Fitting a helical minibinder to phenolic acid decarboxylase

This site on phenolic acid decarboxylase poses a problem of mixed chemistry. Aromatic rings, prolines and glycines lie beside charged groups, so a binder must cover nonpolar surface while compensating any polar atoms it strips of water. All structures and binding changes here come from computer prediction rather than experiment.

Target sequence: MSYQPLIGVDAAQVPQEEFDQELKNKHFQYTYDNGWKYEFHVPNDKRIVYSIHGGPMAGRHNFQTCYYQRVRKNLWQVNWLEETGTVVSLILDIENKRITTFMAFSQGHWEHPEQAHGDKREDLERWRELSRIGIATNRYLITEQASIDEIFEGRGDLPDISLDLPTL

Starting binder, 75 residues: GFDFAREFERAYEQANEEEREFLRRAMGRIQRQFERGMEQAEAPESREGLRRMHEETLEALLLHFMEIVEARRRQ

Modelled complex:
């Protein structure tokens, strides 16, 4: 069965010159104040690739269509929707090395975290089943802040994800 | 072998007040998050999942705290 992305997206155009200078090909490693440890890479203005290294989802690998919005120089809002139904929006403050995140876990994701573990390349259908659990307002909401531990260019140790792979 | 409780106690004794306040605030936040999740979860499997998430978050937080204290002491 072919993968169908979102029904509709009305996203503002990314200011391309600023994205190329400030975010493109950047890699961020960061630790939330609750101890959760993440990293992500920005391969282009439509994609995020990330892995989790600390907390209940440690070992999870994912990639998503990502919606980047510039607030001002080196301050971006980074947003994505996951196949589990979980929504993430974070403020990336490059100058102050802080991240401020809103996470709205879908009911299936937070009730069955072991089913949301893994890697989308292998576990996509299991993640999609989680998105069908409950009603849209059944969310586990988490707000957290993090310190950026490292910023560098390149994919680092993240997997090389083809830009042609479909994703939400 | 590694004794998590002993290592945490050592880190707490070596922590300054700012680091101890960070820990107290973070522990409070994750406890409140857990309590809110348990208010919604009624199925035993769902409640068990939340307990596992909470335990792993607390462990991650305590490890992070120990790393913060150690990093400061090595400056």
């Amino acid at each position: 069965m072919s993968y169908q992305p979102l029904i509709g997206v009305d996203a503002a155009q990314v200011p391309q010159e600023e994205f190329d200078q400030e975010l493109k090909n950047k890699h961020f490693q960061y630790t939330y104040d609750n101890g959760w440890k993440y990293e992500f890479h920005v391969p282009n203005d439509k994609r995020i690739v990330y892995s989790i290294h600390g907390g209940p989802m440690a070992g999870r690998h994912n990639f998503q269509t990502c919606y980047y919005q510039r607030v001002r120089k080196n301050l971006w809002q980074v947003n994505w929707l996951e196949e589990t139904g979980t929504v993430v929006s974070l403020i990336l403050d490059i100058e102050n090395k802080r991240i401020t995140t809103f996470m709205a876990f879908s009911q299936g994701h937070w009730e069955h975290p072991e089913q949301a573990h893994g890697d989308k390349r292998e576990d996509l259908e299991r993640w999609r089943e989680l998105s069908r659990i409950g009603i849209a307002t059944n969310r586990y909401l988490i707000t957290e802040q993090a310190s950026i531990d490292e910023i560098f260019e390149g994919r680092g140790d993240l997997p090389d994800i083809s830009l042609d792979l479909p994703t939400l | 072998g590694f004794d998590f409780a002993r290592e945490f106690e050592r880190a707490y004794e070596q922590a300054n007040e700012e680091e101890r306040e960070f820990l107290r605030r973070a522990m409070g936040r994750i406890q409140r998050q857990f309590e809110r999740g348990m208010e919604q979860a009624e199925a035993p499997e769902s409640r068990e999942g939340l307990r596992r998430m909470h335990e792993e978050t607390l462990e991650a937080l305590l490890l992070h705290f120990m790393e913060i204290v150690e990093a400061r002491r090595r400056q």

Each design adds binder mutations to the baseline, the best design so far.

Design 1. Problem: What do p.Phe22Met and p.Gly37Glu do? Solution: They are expected to reduce affinity greatly. In the baseline's second helix, Phe22 rests against target Asp33 and Gly37 grazes target Tyr140. The variant has no reliable placement, so explanations are tentative: methionine lacks the flat ring, and glutamate brings bulk and charge near an aromatic surface.

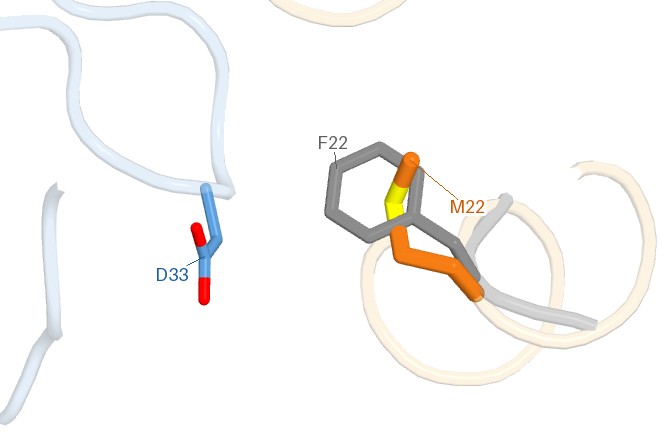
p.Phe22Met overlaid on the baseline pose near target Asp33, with the old side chain gray, the new one orange and target residues blue. In every panel, a dashed line is a polar contact in that particular model; the text goes by what most predictions agree on, which may be fewer bonds.

Design 2. Problem: How do p.Arg29Lys and p.Ala60Gly fare? Solution: The pair underperforms badly in silico. Arg29, in helix 2, forms a salt bridge with target Glu144, while Ala60, in helix 3, sits against target Gly35. The new pose is uncertain. Lysine keeps the charge but changes its reach, and glycine removes the contacting methyl and may loosen the helix.

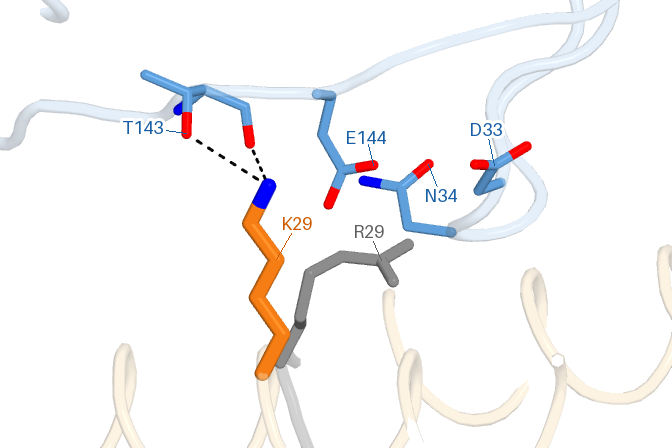
p.Arg29Lys with target Asp33, Asn34 and Glu144.

Design 3. Problem: What follows from p.Ile30Phe and p.Glu56Leu? Solution: Predicted affinity falls. In the baseline, Ile30 of helix 2 brushes target Asn34, and Glu56 of helix 3 lies against target Pro56. Either new side chain might fit awkwardly, but without a dependable pose the cause stays open.

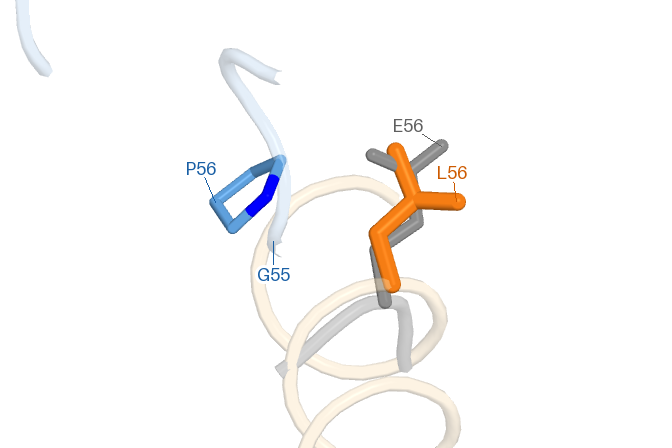
p.Glu56Leu beside target Gly55 and Pro56.

Design 4. Problem: What is the effect of p.Ala60Lys with p.Leu61Arg? Solution: A large loss of affinity is expected. Next to the Ala60 contact with target Gly35, binder Leu61 packs against target Asn34 and shares a backbone hydrogen bond with it. Two long, charged side chains may disrupt this close approach, and no convincing pose emerges.

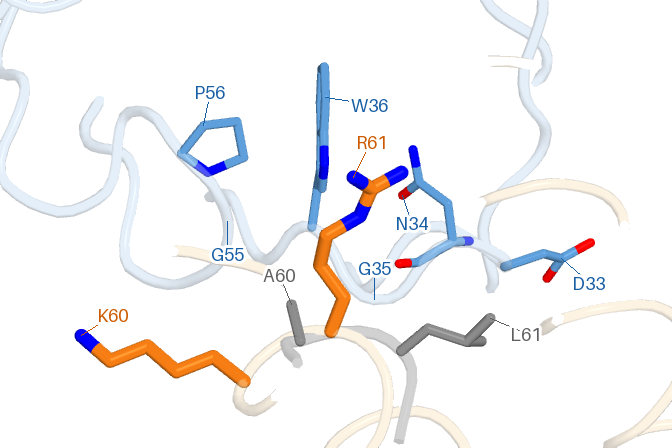
p.Leu61Arg and p.Ala60Lys overlaid on the baseline pose near target Asn34, Gly35 and Trp36.

Design 5. Problem: How does p.Leu50Phe with p.Ala60Ile compare? Solution: It underperforms by a wide margin in silico. Leu50, in helix 3, nestles against target Trp110 and Tyr140, and Ala60 meets target Gly35. Both replacements stay nonpolar but grow, so crowding is plausible, although the variant cannot be placed with confidence.

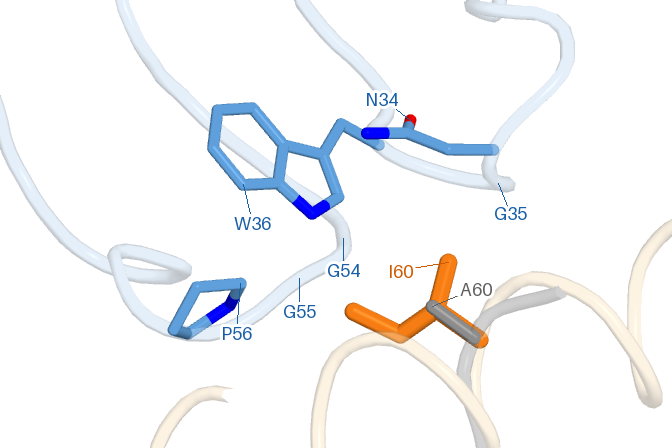
p.Ala60Ile overlaid on the baseline pose near target Gly35, Trp36 and Gly54.

Design 6. Problem: What happens with p.Arg29Tyr and p.Ser46Tyr? Solution: Modelled affinity drops sharply. Tyrosine cannot replace Arg29's salt bridge to target Glu144. It is also far bulkier than Ser46, which hydrogen-bonds from helix 3 to target Glu111. The pose is unresolved, and either mutation could be responsible.

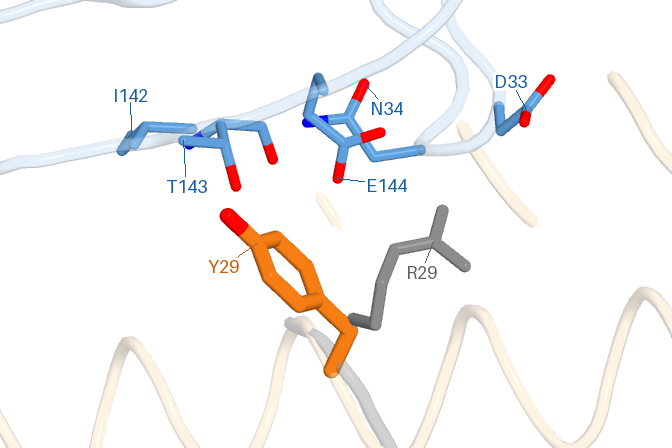
p.Arg29Tyr overlaid on the baseline pose near target Ile142 and Glu144.

Design 7. Problem: Where do p.Arg29Phe and p.Leu61Val lead? Solution: This design falls far behind in silico. Phenylalanine offers target Glu144 no charge. Valine is shorter than the leucine facing target Asn34 and less suited to a helix. Both are possible costs, with no trustworthy pose to separate them.

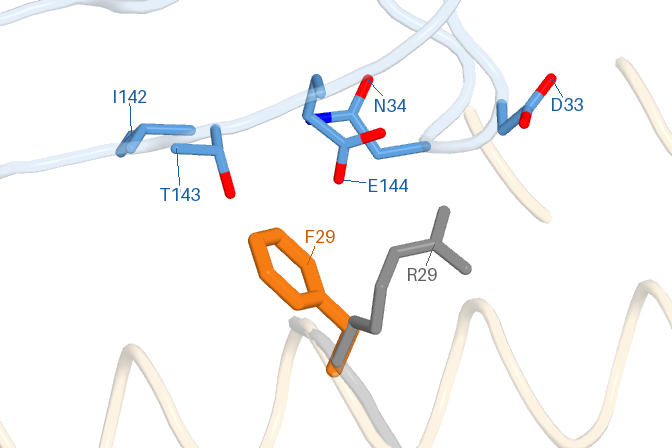
p.Arg29Phe overlaid on the baseline pose near target Ile142 and Glu144.

Design 8. Problem: What do p.Leu63Ile and p.His64Arg bring? Solution: They are expected to enhance affinity, and both enter the baseline. In helix 3, His64 lies against target Thr31 and Gly35. Arg64 gives up Gly35, keeps Thr31 and extends its positive charge to target Asp149. This salt bridge is the likelier explanation, since binder position 63 makes no persistent contact before or after, but neither mutation is tested alone.

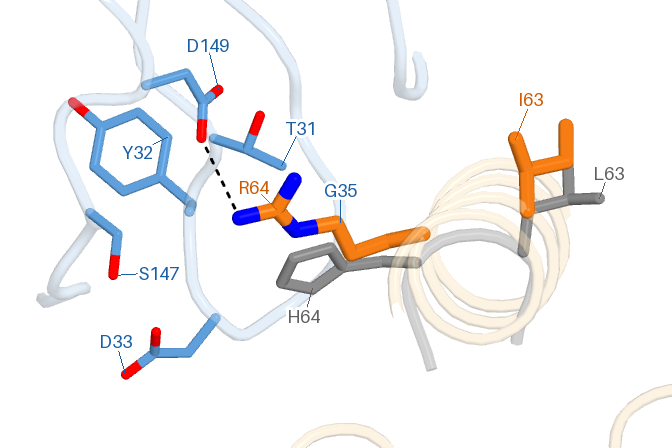
p.His64Arg and p.Leu63Ile with target Thr31, Gly35 and Asp149.

Design 9. Problem: How do p.Ser46Asp and p.Ala60Ser perform? Solution: They underperform severely in silico. Baseline Ser46 touches target Trp110 and hydrogen-bonds to target Glu111, which would probably repel an aspartate. Serine at binder position 60 adds a hydroxyl to the nonpolar contact with target Gly35. These remain inferences because the pose is unreliable.

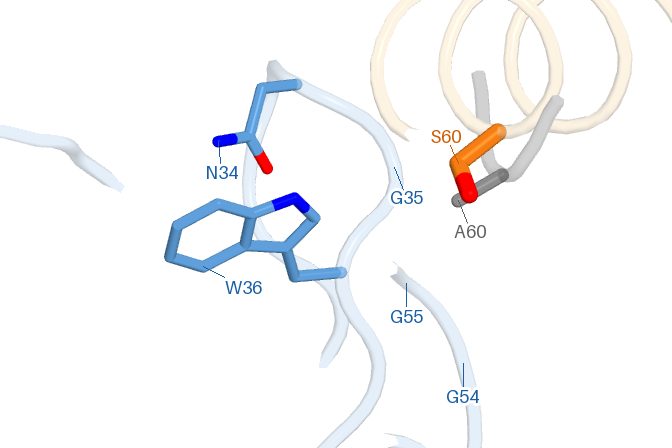
p.Ala60Ser near target Asn34, Gly35 and Trp36.

Design 10. Problem: What comes of p.Arg52Tyr with p.Met53Lys? Solution: Affinity is predicted to fall steeply, and the placement becomes uncertain. In helix 3, tyrosine removes the charge that pairs Arg52 with target Glu114. Met53 packs among target Trp36, Pro56 and Tyr140, where burying a lysine charge could be costly.

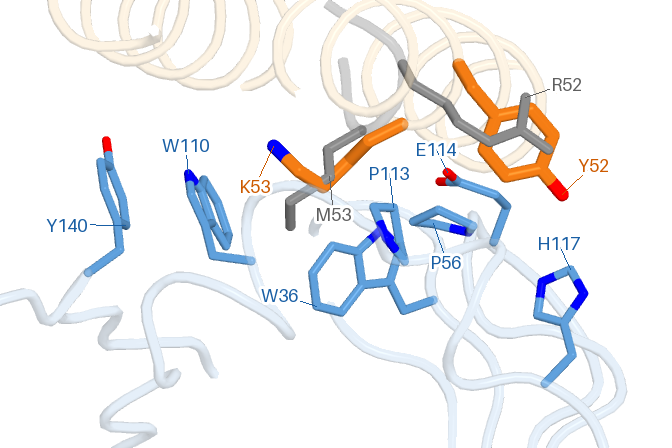
p.Met53Lys and p.Arg52Tyr with target Trp36, Pro56, Glu114 and Tyr140.

Design 11. Problem: What do p.Phe22Ala and p.Leu50Ile change? Solution: The design underperforms markedly in silico. Phe22 only skims target Asp33 in this baseline, and alanine has no lasting contact. Ile50 keeps target Trp110 but loses the Tyr140 contact that leucine makes. This suggests that side-chain shape matters even at equal size, though the lost ring may also contribute.

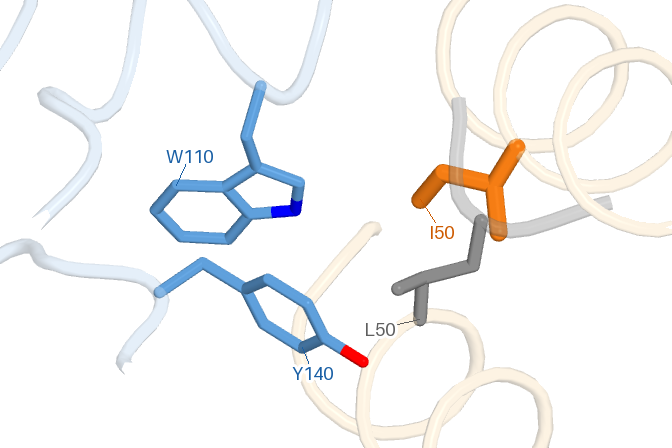
p.Leu50Ile beside target Trp110 and Tyr140.

Design 12. Problem: What is the result of p.Ala5Pro with p.Glu56Ala? Solution: The pair outperforms the baseline in silico and is carried forward. Position 5, in helix 1, has no steady target contact with either residue. Binder Ala56 rests on target Pro56, as glutamate does, so the contacts do not explain the gain. A small, uncharged, helix-favoring residue may simply sit more comfortably there.

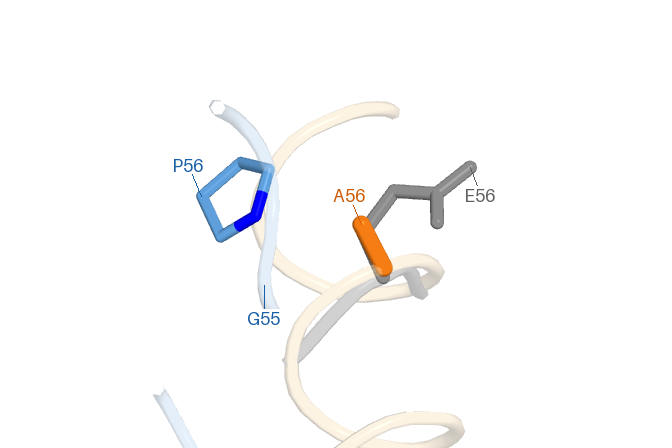
p.Glu56Ala beside target Gly55 and Pro56.

Design 13. Problem: How do p.Phe22Tyr and p.Arg52Tyr behave together? Solution: Enhanced affinity is expected, and both join the baseline. Tyr22 turns a glancing contact with target Asp33 into packing and a hydrogen bond to its backbone. Tyr52 trades the salt bridge with target Glu114 for packing against target Pro56 and Pro113, plus hydrogen bonds to the Pro56 backbone and target His117. Rings with polar tips appear to suit both places, though their shares are unknown. This also points to p.Met53Lys as the likelier liability in design 10, albeit on a different baseline.

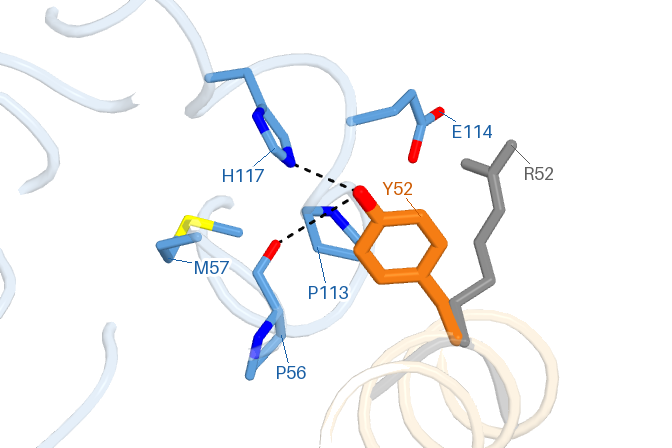
p.Arg52Tyr among target Pro56, Pro113, Glu114 and His117.

Design 14. Problem: What do p.Tyr22Asn and p.Ala60Leu produce? Solution: A major reduction in affinity is predicted, with no credible pose. Asparagine lacks the ring and reach with which Tyr22 engages target Asp33. Leucine may be a poor fit where Ala60 approaches target Gly35.

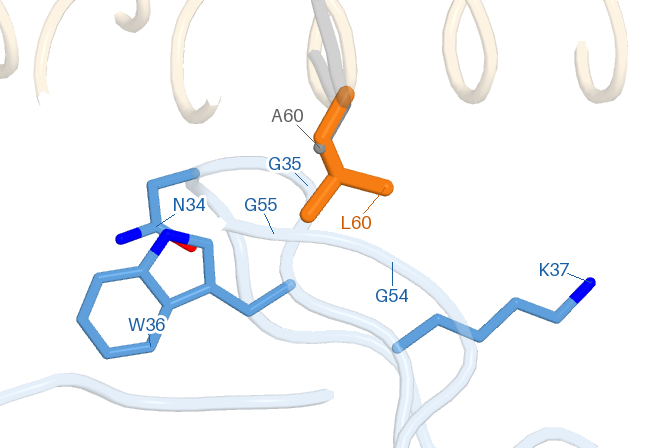
p.Ala60Leu overlaid on the baseline pose near target Gly35, Trp36 and Lys37.

Design 15. Problem: How does p.Thr57Val with p.Ala60Ser turn out? Solution: It underperforms substantially in silico. In helix 3, Thr57 packs against target Asn34 and Trp36 and hydrogen-bonds to Trp36. Valine touches target Trp36 and Pro56 but cannot make that bond. Ser60 keeps target Gly35 and gains a hydrogen bond to the target Asn34 backbone, while binder Met53 picks up target Trp110. However, binder Ile30 loses target Asn34, and Tyr52 loses both interactions with target Pro56. The missing threonine hydroxyl may let the helix shift, though serine could contribute.

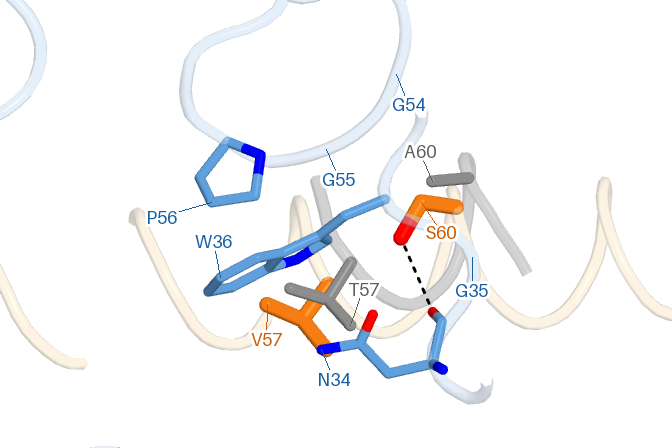
p.Ala60Ser and p.Thr57Val near target Asn34, Gly35, Trp36 and Pro56.

Design 13 is the best overall. It far outperforms the start in silico, with a confidently predicted interface, and carries p.Ala5Pro, p.Phe22Tyr, p.Arg52Tyr, p.Glu56Ala, p.Leu63Ile and p.His64Arg.

Final binder: GFDFPREFERAYEQANEEEREYLRRAMGRIQRQFERGMEQAEAPESREGLRYMHEATLEALLIRFMEIVEARRRQ

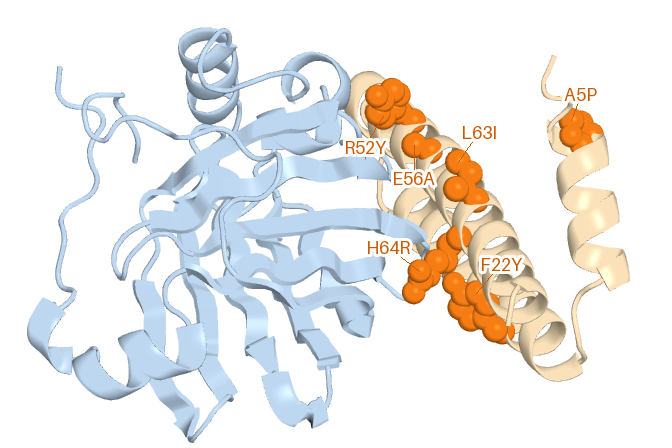
The final complex, with the target pale blue, the binder pale orange and side chains that differ from the start as orange spheres.

What does this target want? The predictions favor an interface carried mainly by helix 3, with a nonpolar center: binder Leu50 against target Trp110 and Tyr140, and Met53 against target Trp36, Pro56, Phe105 and Tyr140. They favor alanines at binder positions 56 and 60, facing target Pro56 and Gly35, and Leu61 against target Asn34. Small hydroxyl residues, Ser46 and Thr57, supply hydrogen bonds to target Glu111 and Trp36. Tyrosines at binder positions 22 and 52 combine packing with hydrogen bonds to target loops, while binder Arg64 and Glu67 pair with target Asp149 and Lys37.

The predictions argue against charge at binder position 53, acid or bulk at 46, reshaping Leu50, and losing the ring at 22 or the hydroxyl at 57. Every design replacing Ala60, Leu61 or Arg29 underperforms in silico, although Arg29's salt bridge is not among the final contacts. Because mutations always come in pairs, each preference is an inference.